The target was an anti-sigma factor antagonist from a Thermoleophilaceae bacterium.

Target sequence: MADGGMVGLEIEERDEVVIARLTGELDIAEATFTGEAIAAAVSTARLGLVVDCSKLEFIDSSGIAMLFSLARRLASRRQSMRVAADPEGPVARVLEIVEFERAAPVVAEPEAAITDIQSPPA

Starting minibinder sequence: SDLEENAKVKYDKVLDRDGKEYYMAVITVYDDDGNIISFPGNFGQFPVSTTEEEIRAYLIDQYREQ

A model of the two together, with the target as the first chain:
């Protein structure tokens, strides 16, 4: 149970938006694999990606690098990306310090992120 | 301008999974026209014993190698 990783990943598709829901702890042991699994799930035909970190308990610099890599990949394909994070939680604090919003918007609620991608601003 | 003069570091304490403090840090590098040229992705984590000068030097080296 403990070996093989401390992160959980569930992937869902909703009306051309891929939602990657992360739980547990995302660090160097799992960051590369997790990022590639998410990238493989979001085909170029999709509107975009929501990475739901709202229930993620821990992220280190390797996990942050993975999120930046996904944002760069999607931007090159002109696909939208959002990250959802609990504003009172540790992941949102790390994202704020590294100024992740310059790469992709960070929102409090995953459902709002999905809606944002399906109904882009004018 | 000189990279040392055109780079700004931002860092703050966060907790690891065991409750121990560490610094998460990002560096912003500007070109001669004032445009940001290091964003996104020039960041790192450091023990809280690390000085700002050491963090800055490391992140500038990281930027130069990309």
């Amino acid at each position: 149970m403990a070996d093989g990783g401390m992160v959980g990943l569930e992937i869902e598709e909703r009306d051309e938006v891929v939602i990657a829901r992360l739980t547990g702890e995302l660090d160097i042991a799992e960051a590369t694999f997790t990022g590639e699994a998410i990238a493989a799930a979001v085909s170029t035909a999709r509107l975009g990606l929501v990475v739901d970190c709202s229930k993620l308990e821990f992220i280190d610099s390797s996990g942050i690098a993975m999120l930046f890599s996904l944002a760069r990949r999607l931007a090159s394909r002109r696909q939208s990306m959002r990250v959802a994070a609990d504003p009172e939680g540790p992941v949102a604090r790390v994202l704020e310090i590294v100024e992740f919003e310059r790469a992709a918007p960070v929102v409090a609620e995953p459902e709002a992120a999905i809606t944002d991608i399906q109904s882009p601003p004018a | 301008s000189d990279l040392e003069e055109n780079a700004k570091v931002k860092y703050d304490k966060v907790l690891d999974r065991d409750g121990k403090e560490y610094y998460m840090a990002v560096i912003t590098v500007y070109d001669d026209d004032g445009n940001i040229i290091s964003f996104p992705g020039n960041f790192g984590q450091f023990p809280v014993s690390t000085t700002e000068e050491e963090i800055r030097a490391y992140l500038i080296d990281q930027y130069r190698e990309q």

All structures and binding outcomes here were predicted by computer, and none was measured.

## Candidate 1: positions 39 and 58

Predicted affinity increased over the starting design after the binder changes p.Phe39Tyr and p.Tyr58Ala. In a binder loop, Phe39 had made no consistent contact, whereas Tyr39 grazed the target's Arg72 and Arg102. Binder position 58, in the helix, stayed clear of the target either way. Such light contact explained little, and neither change could be credited alone. Both were carried forward.

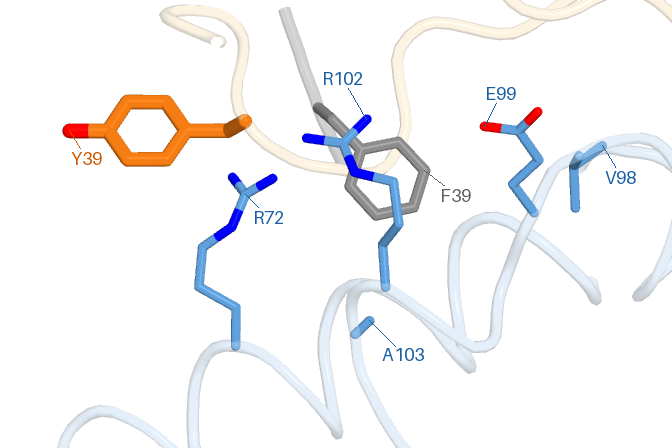
The binder's p.Phe39Tyr change, with the old side chain gray, the new one orange, and target residues including Arg72 and Arg102 blue. Throughout, dashed lines are the polar contacts of just the one model drawn; the text counts only contacts that most of the models share.

## Candidate 2: positions 17 and 45

The variant with p.Arg17Leu and p.Gln45Thr was predicted to bind far worse than the best design so far. The binder's Arg17 had formed salt bridges with the target's Glu25 and Asp27. Leucine still rested against the target's Glu25 and Phe58 but had no charge to offer. On the binder's third strand, the shorter Thr45 lost glutamine's hydrogen bond to the backbone of target Ser61. Either polar loss could have mattered.

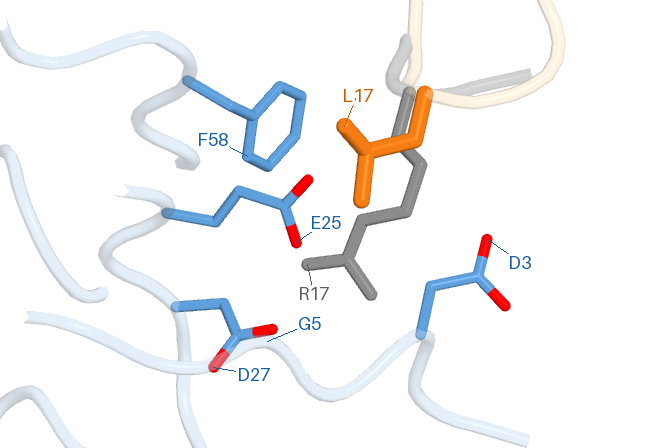
The p.Arg17Leu change beside the target's Glu25, Asp27 and Phe58.

## Candidate 3: positions 14 and 43

With p.Val14Thr and p.Phe43Pro in place, modelled binding was about as strong as for the best design so far. On the binder's first strand, Thr14 traded valine's contacts with target Arg93 and Val94 for Ile97. Pro43, on the third strand, kept the target's Ser61, Ile64 and Ala65 but fell short of Phe68 and Val98. New contacts elsewhere, including binder Met24 against target Asp60, may have compensated. Neither change was kept.

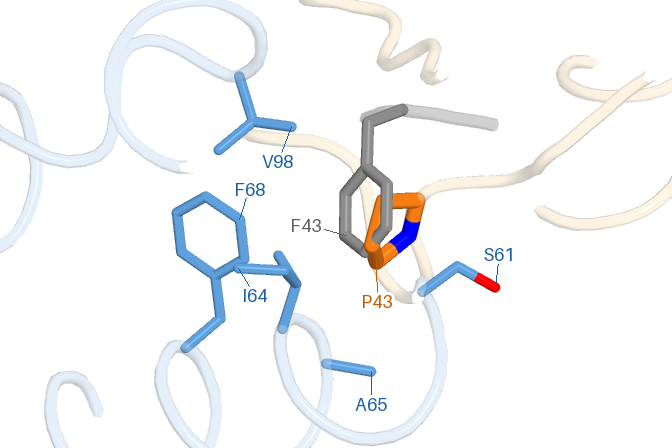
The p.Phe43Pro change beside the target's Ser61, Ile64, Ala65, Phe68 and Val98.

## Candidate 4: positions 14 and 40

After p.Val14Asp and p.Pro40Thr, computed affinity fell far below that of the best design so far. The binder's Asp14 gained a salt bridge with target Arg93 but gave up Val94. In the binder loop, Pro40 had nestled against the target's Phe68 and Arg102, while threonine only brushed Arg72. The new charge pair probably could not repay the lost nonpolar contact and loop rigidity.

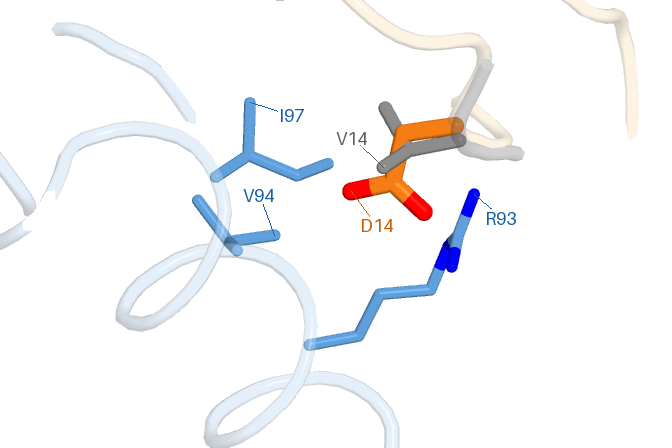
The p.Val14Asp change beside the target's Arg93, Val94 and Ile97.

## Candidate 5: positions 14 and 36

According to the prediction, the p.Val14Ile and p.Ile36Phe variant bound less well than the best design so far. Both side chains made more contact: binder Ile14 added the target's Ile97, and Phe36, in a loop, pressed against the target's Arg102, which isoleucine had only skimmed. However, the backbone of binder Ser38 lost its hydrogen bond to Arg102, and binder Tyr30 formed one instead. The extra bulk may have forced a less favorable arrangement around that arginine.

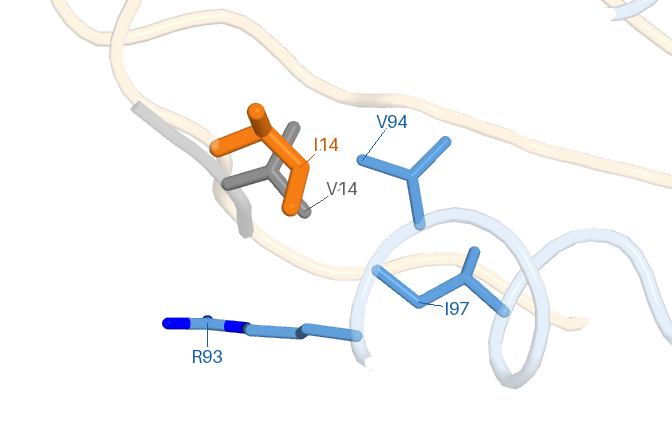
The p.Val14Ile change beside the target's Arg93, Val94 and Ile97.

## Candidate 6: positions 16 and 43

With p.Asp16Lys and p.Phe43Trp, predicted binding was far weaker than for the best design so far. No reliable bound arrangement emerged, so new contacts could not be read. Tryptophan may have been too large for the target patch around Ile64 and Phe68. The charge reversal at binder position 16, a first-strand residue that had only grazed target Phe58, was another possible cause.

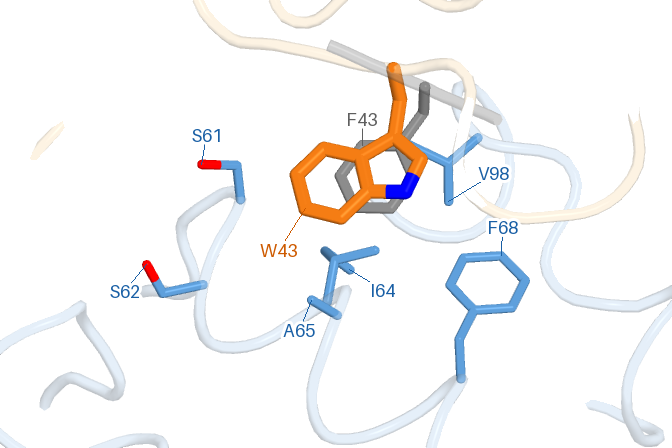
The p.Phe43Trp change with the target's Ser61, Ile64, Ala65, Phe68 and Val98.

## Candidate 7: positions 13 and 43

Following p.Lys13Glu and p.Phe43Thr, predicted affinity held at about the level of the best design so far. Binder residue 13, on the first strand, hydrogen-bonded to target Arg93 through its backbone, which glutamate did as readily as lysine. Thr43 retained only target Val98 from phenylalanine's broad footprint, while binder Gln45 gained a hydrogen bond to target Ser61. As with proline, a smaller residue at 43 seemed tolerable. The pair was not adopted.

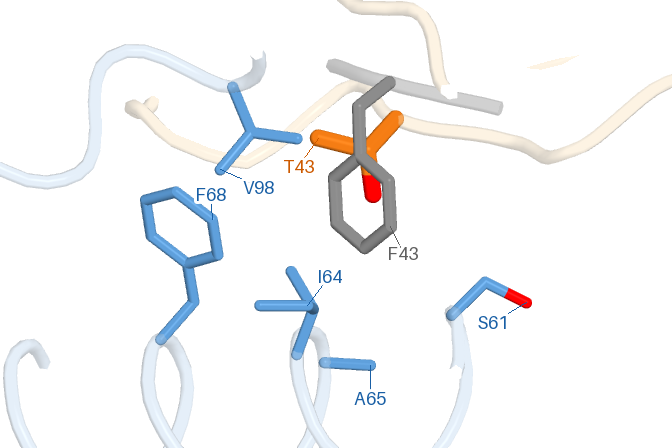
The p.Phe43Thr change beside the target's Ser61, Ile64, Ala65, Phe68 and Val98.

## Candidate 8: positions 12 and 16

The p.Asp12Lys and p.Asp16Lys variant was expected to bind far worse than the best design so far, and its placement on the target was uncertain. On the binder's first strand, Asp12 had paired with the target's Arg93 and leaned on Ile97. Lysine would put a positive charge beside that arginine, plausibly turning attraction into repulsion. Lys16 had also been present in candidate 6, so it remained a suspect too.

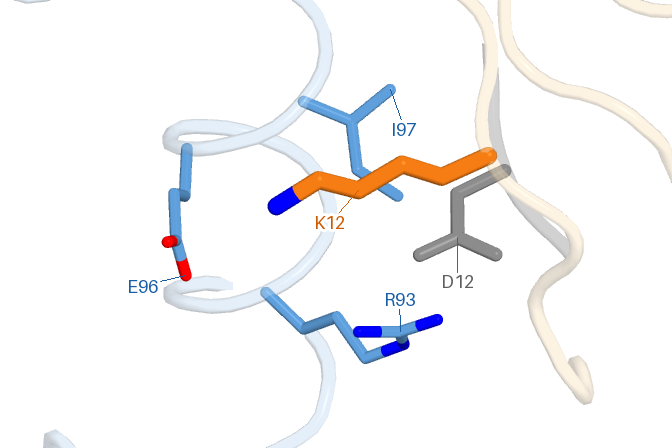
The p.Asp12Lys variant laid onto the earlier design's pose, near the target's Arg93, Glu96 and Ile97.

## Candidate 9: positions 17 and 36

With p.Arg17Tyr and p.Ile36Met in place, computed binding was much weaker than for the best design so far. Like leucine, binder Tyr17 lay against the target's Glu25 and Phe58 without the salt bridges, suggesting that this acidic spot needed a positive charge. Binder Met36 leaned on target Arg102, and the backbone hydrogen bonds from binder Ser38 to Arg102 and from binder Lys13 to target Arg93 both disappeared.

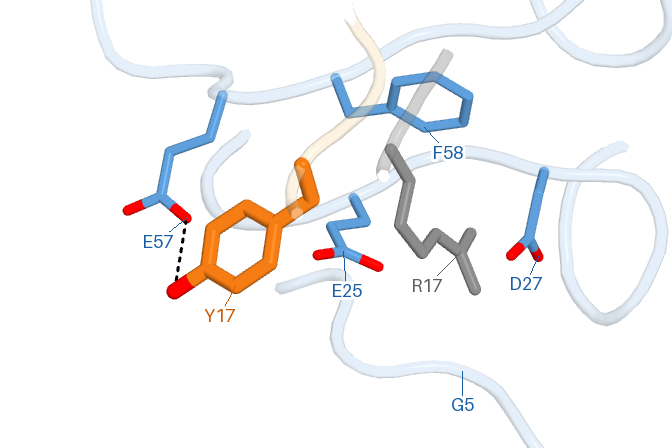
The p.Arg17Tyr change beside the target's Glu25, Asp27 and Phe58.

## Candidate 10: positions 24 and 45

Modelled affinity dropped sharply from the best design so far after p.Met24Tyr and p.Gln45Tyr, leaving no trustworthy complex to inspect. On the binder's second strand, flexible Met24 had fitted against the target's hydrophobic Val94, Ile97 and Val98, while binder Gln45 had hydrogen-bonded to the backbone of target Ser61. Stiff aromatic rings may have crowded either site.

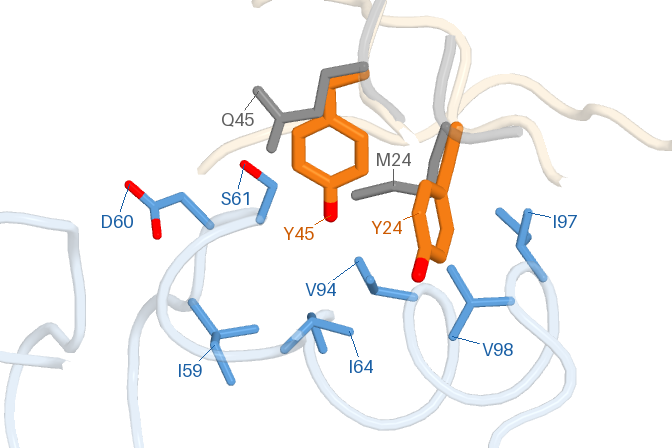
The p.Met24Tyr and p.Gln45Tyr variant laid onto the earlier design's pose, near the target's Ser61, Val94, Ile97 and Val98.

## Candidate 11: positions 13 and 36

The variant with p.Lys13Arg and p.Ile36Val was predicted to bind much like the best design so far. Binder Arg13 preserved the backbone hydrogen bond to target Arg93, and binder Val36 skimmed target Arg102 just as isoleucine had. These conservative changes left the interface essentially intact and were not carried forward.

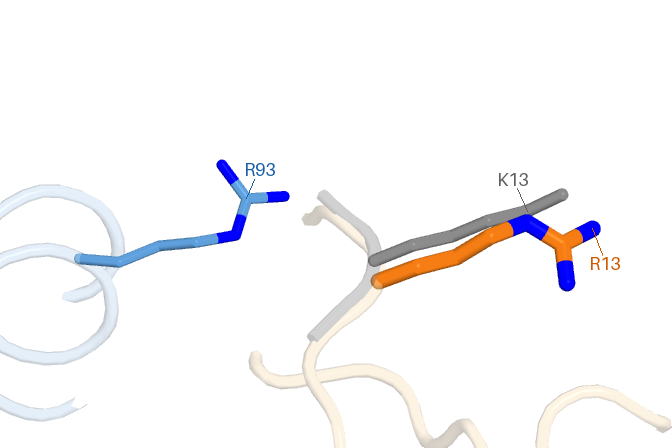
The p.Lys13Arg change beside the target's Arg93.

## Candidate 12: positions 13 and 36 again

With p.Lys13Arg and p.Ile36Met, predicted binding was weaker than for the best design so far. This differed from the previous candidate only at binder position 36, which pointed to methionine as the cause. It pressed on target Arg102, and the backbone hydrogen bond from binder Ser38 vanished, as it had with Phe36. Longer side chains here seemed to disturb the loop's fit around the arginine.

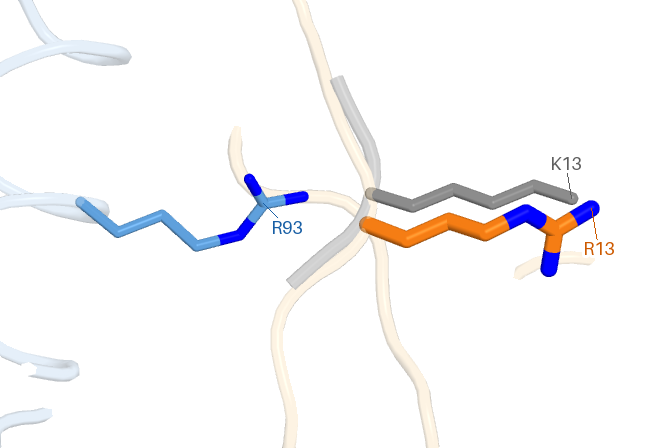
The p.Lys13Arg change of this candidate next to the target's Arg93.

## Candidate 13: positions 16 and 43

After p.Asp16Thr and p.Phe43Arg, expected affinity decreased steeply relative to the best design so far, and no dependable binding mode was found. Arginine would bring a long, charged side chain to the largely nonpolar target patch around Ile64, Phe68 and Val98, a likely mismatch. Removing the binder's negative charge at 16 could also have contributed.

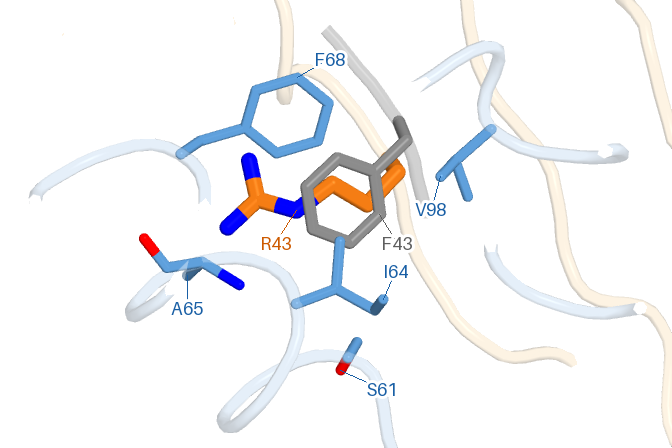
The p.Phe43Arg change with the target's Ser61, Ile64, Ala65, Phe68 and Val98.

## Candidate 14: positions 39 and 48

According to the prediction, the p.Tyr39Pro and p.Val48Ala variant bound better than the best design so far. Binder Pro39 only brushed target Arg102, and position 48, in another binder loop, made no lasting contact before or after. Binder Val26 newly touched target Glu99. A proline next to the binder's Pro40 may have stiffened the loop in a useful shape, but the contacts did not settle the cause. Both changes were carried forward.

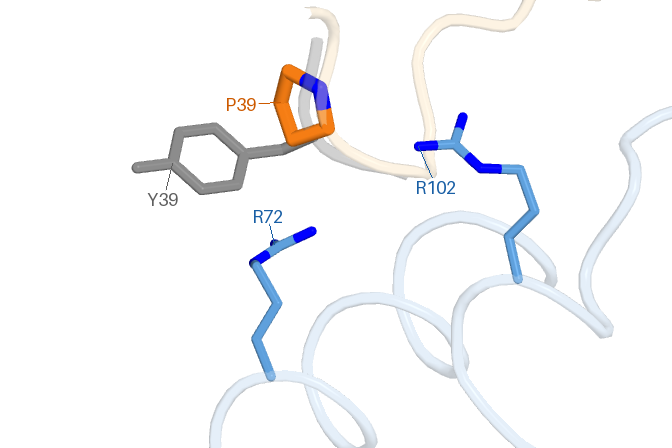
The p.Tyr39Pro change beside the target's Arg72 and Arg102.

## Candidate 15: positions 25 and 26

With p.Ala25Tyr and p.Val26Ile in place, modelled binding was far weaker than for the new best design so far. On the binder's second strand, Tyr25 lost alanine's faint contact with target Ile97, while Ile26 met the target's Val98 and Glu99 as valine had. Farther away, binder Gln45 lost its hold on target Ser61, and binder Val14 left target Arg93. The added bulk may have shifted how the sheet sat on the target.

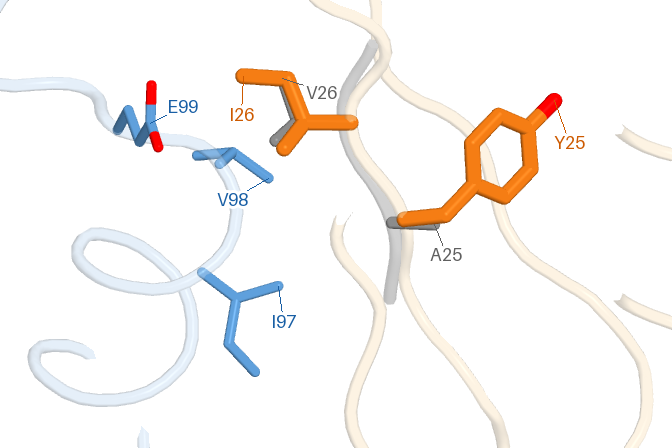
The p.Val26Ile and p.Ala25Tyr changes beside the target's Ile97, Val98 and Glu99.

## Candidate 16: positions 10 and 41

Computed affinity after p.Lys10Ile and p.Gly41Trp was far lower than for the best design so far. On the binder's first strand, Lys10 had hydrogen-bonded to the backbone of target Glu96, lain along Ile97 and formed a salt bridge with Glu99. Isoleucine merely rested on Glu99. Binder Trp41 gained contact with the target's Phe68 and Arg72, but neighboring Pro40 lost target Ala103. Losing lysine's polar bonds or glycine's freedom in the loop could have explained the drop.

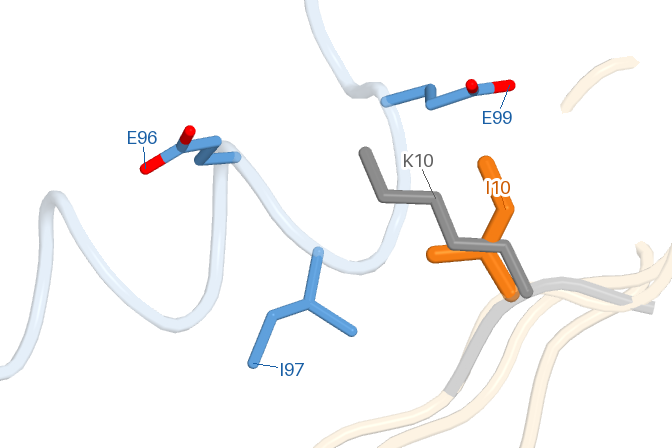
The p.Lys10Ile change beside the target's Glu96, Ile97 and Glu99.

## Candidate 17: positions 16 and 26

The p.Asp16Tyr and p.Val26Thr variant was predicted to bind about as well as the best design so far. Binder Tyr16 grazed target Phe58 as aspartate had, so a negative charge there appeared dispensable. Binder Thr26, similar in shape to valine, kept the target's Val98 and Glu99 and added Ile97. Other contacts came and went, with binder Lys10 losing its salt bridge and Val14 gaining target Val94. Neither change was retained.

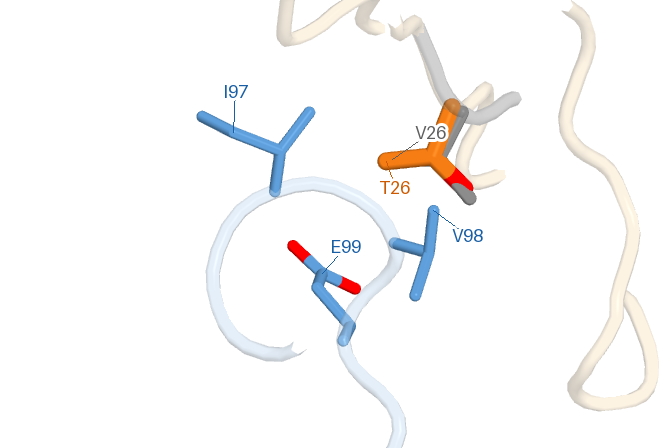
The p.Val26Thr change beside the target's Ile97, Val98 and Glu99.

## The resulting design

Candidate 14 was the best overall, with a confidently modelled interface and far better predicted binding than the start. Its net changes were p.Phe39Pro, p.Val48Ala and p.Tyr58Ala, all outside the main contacts.

Final sequence: SDLEENAKVKYDKVLDRDGKEYYMAVITVYDDDGNIISPPGNFGQFPASTTEEEIRAALIDQYREQ

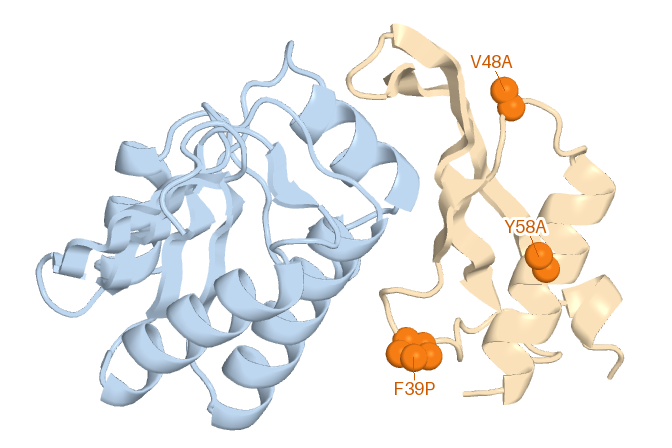
The final complex, with the target pale blue, the binder pale orange, and side chains that differ from the start as orange spheres.

## What the predictions favored

Because changes came in pairs, most preferences were inferences. The predictions favored a binder with compact or flexible side chains, such as Val14, Met24 and Val26, against the target's helical surface from Arg93 to Val98. Matching charges surrounded these: binder Lys10 by target Glu99, Asp12 by target Arg93, and Arg17 by target Glu25 and Asp27. Binder position 13 bonded through its backbone and accepted either charge.

Near the target's Ser61 and Phe68, the predictions favored binder Gln45 for hydrogen bonding, Pro40 for nonpolar contact, and an uncharged residue no larger than phenylalanine at 43. Beside target Arg102, isoleucine or valine at binder position 36 left the Ser38 backbone bond intact.

The predictions argued against uncharged residues at binder positions 10 and 17, lysine at 12 or 16, aspartate at 14, arginine at 43, and added bulk at 24, 25, 36, 41, 43 or 45.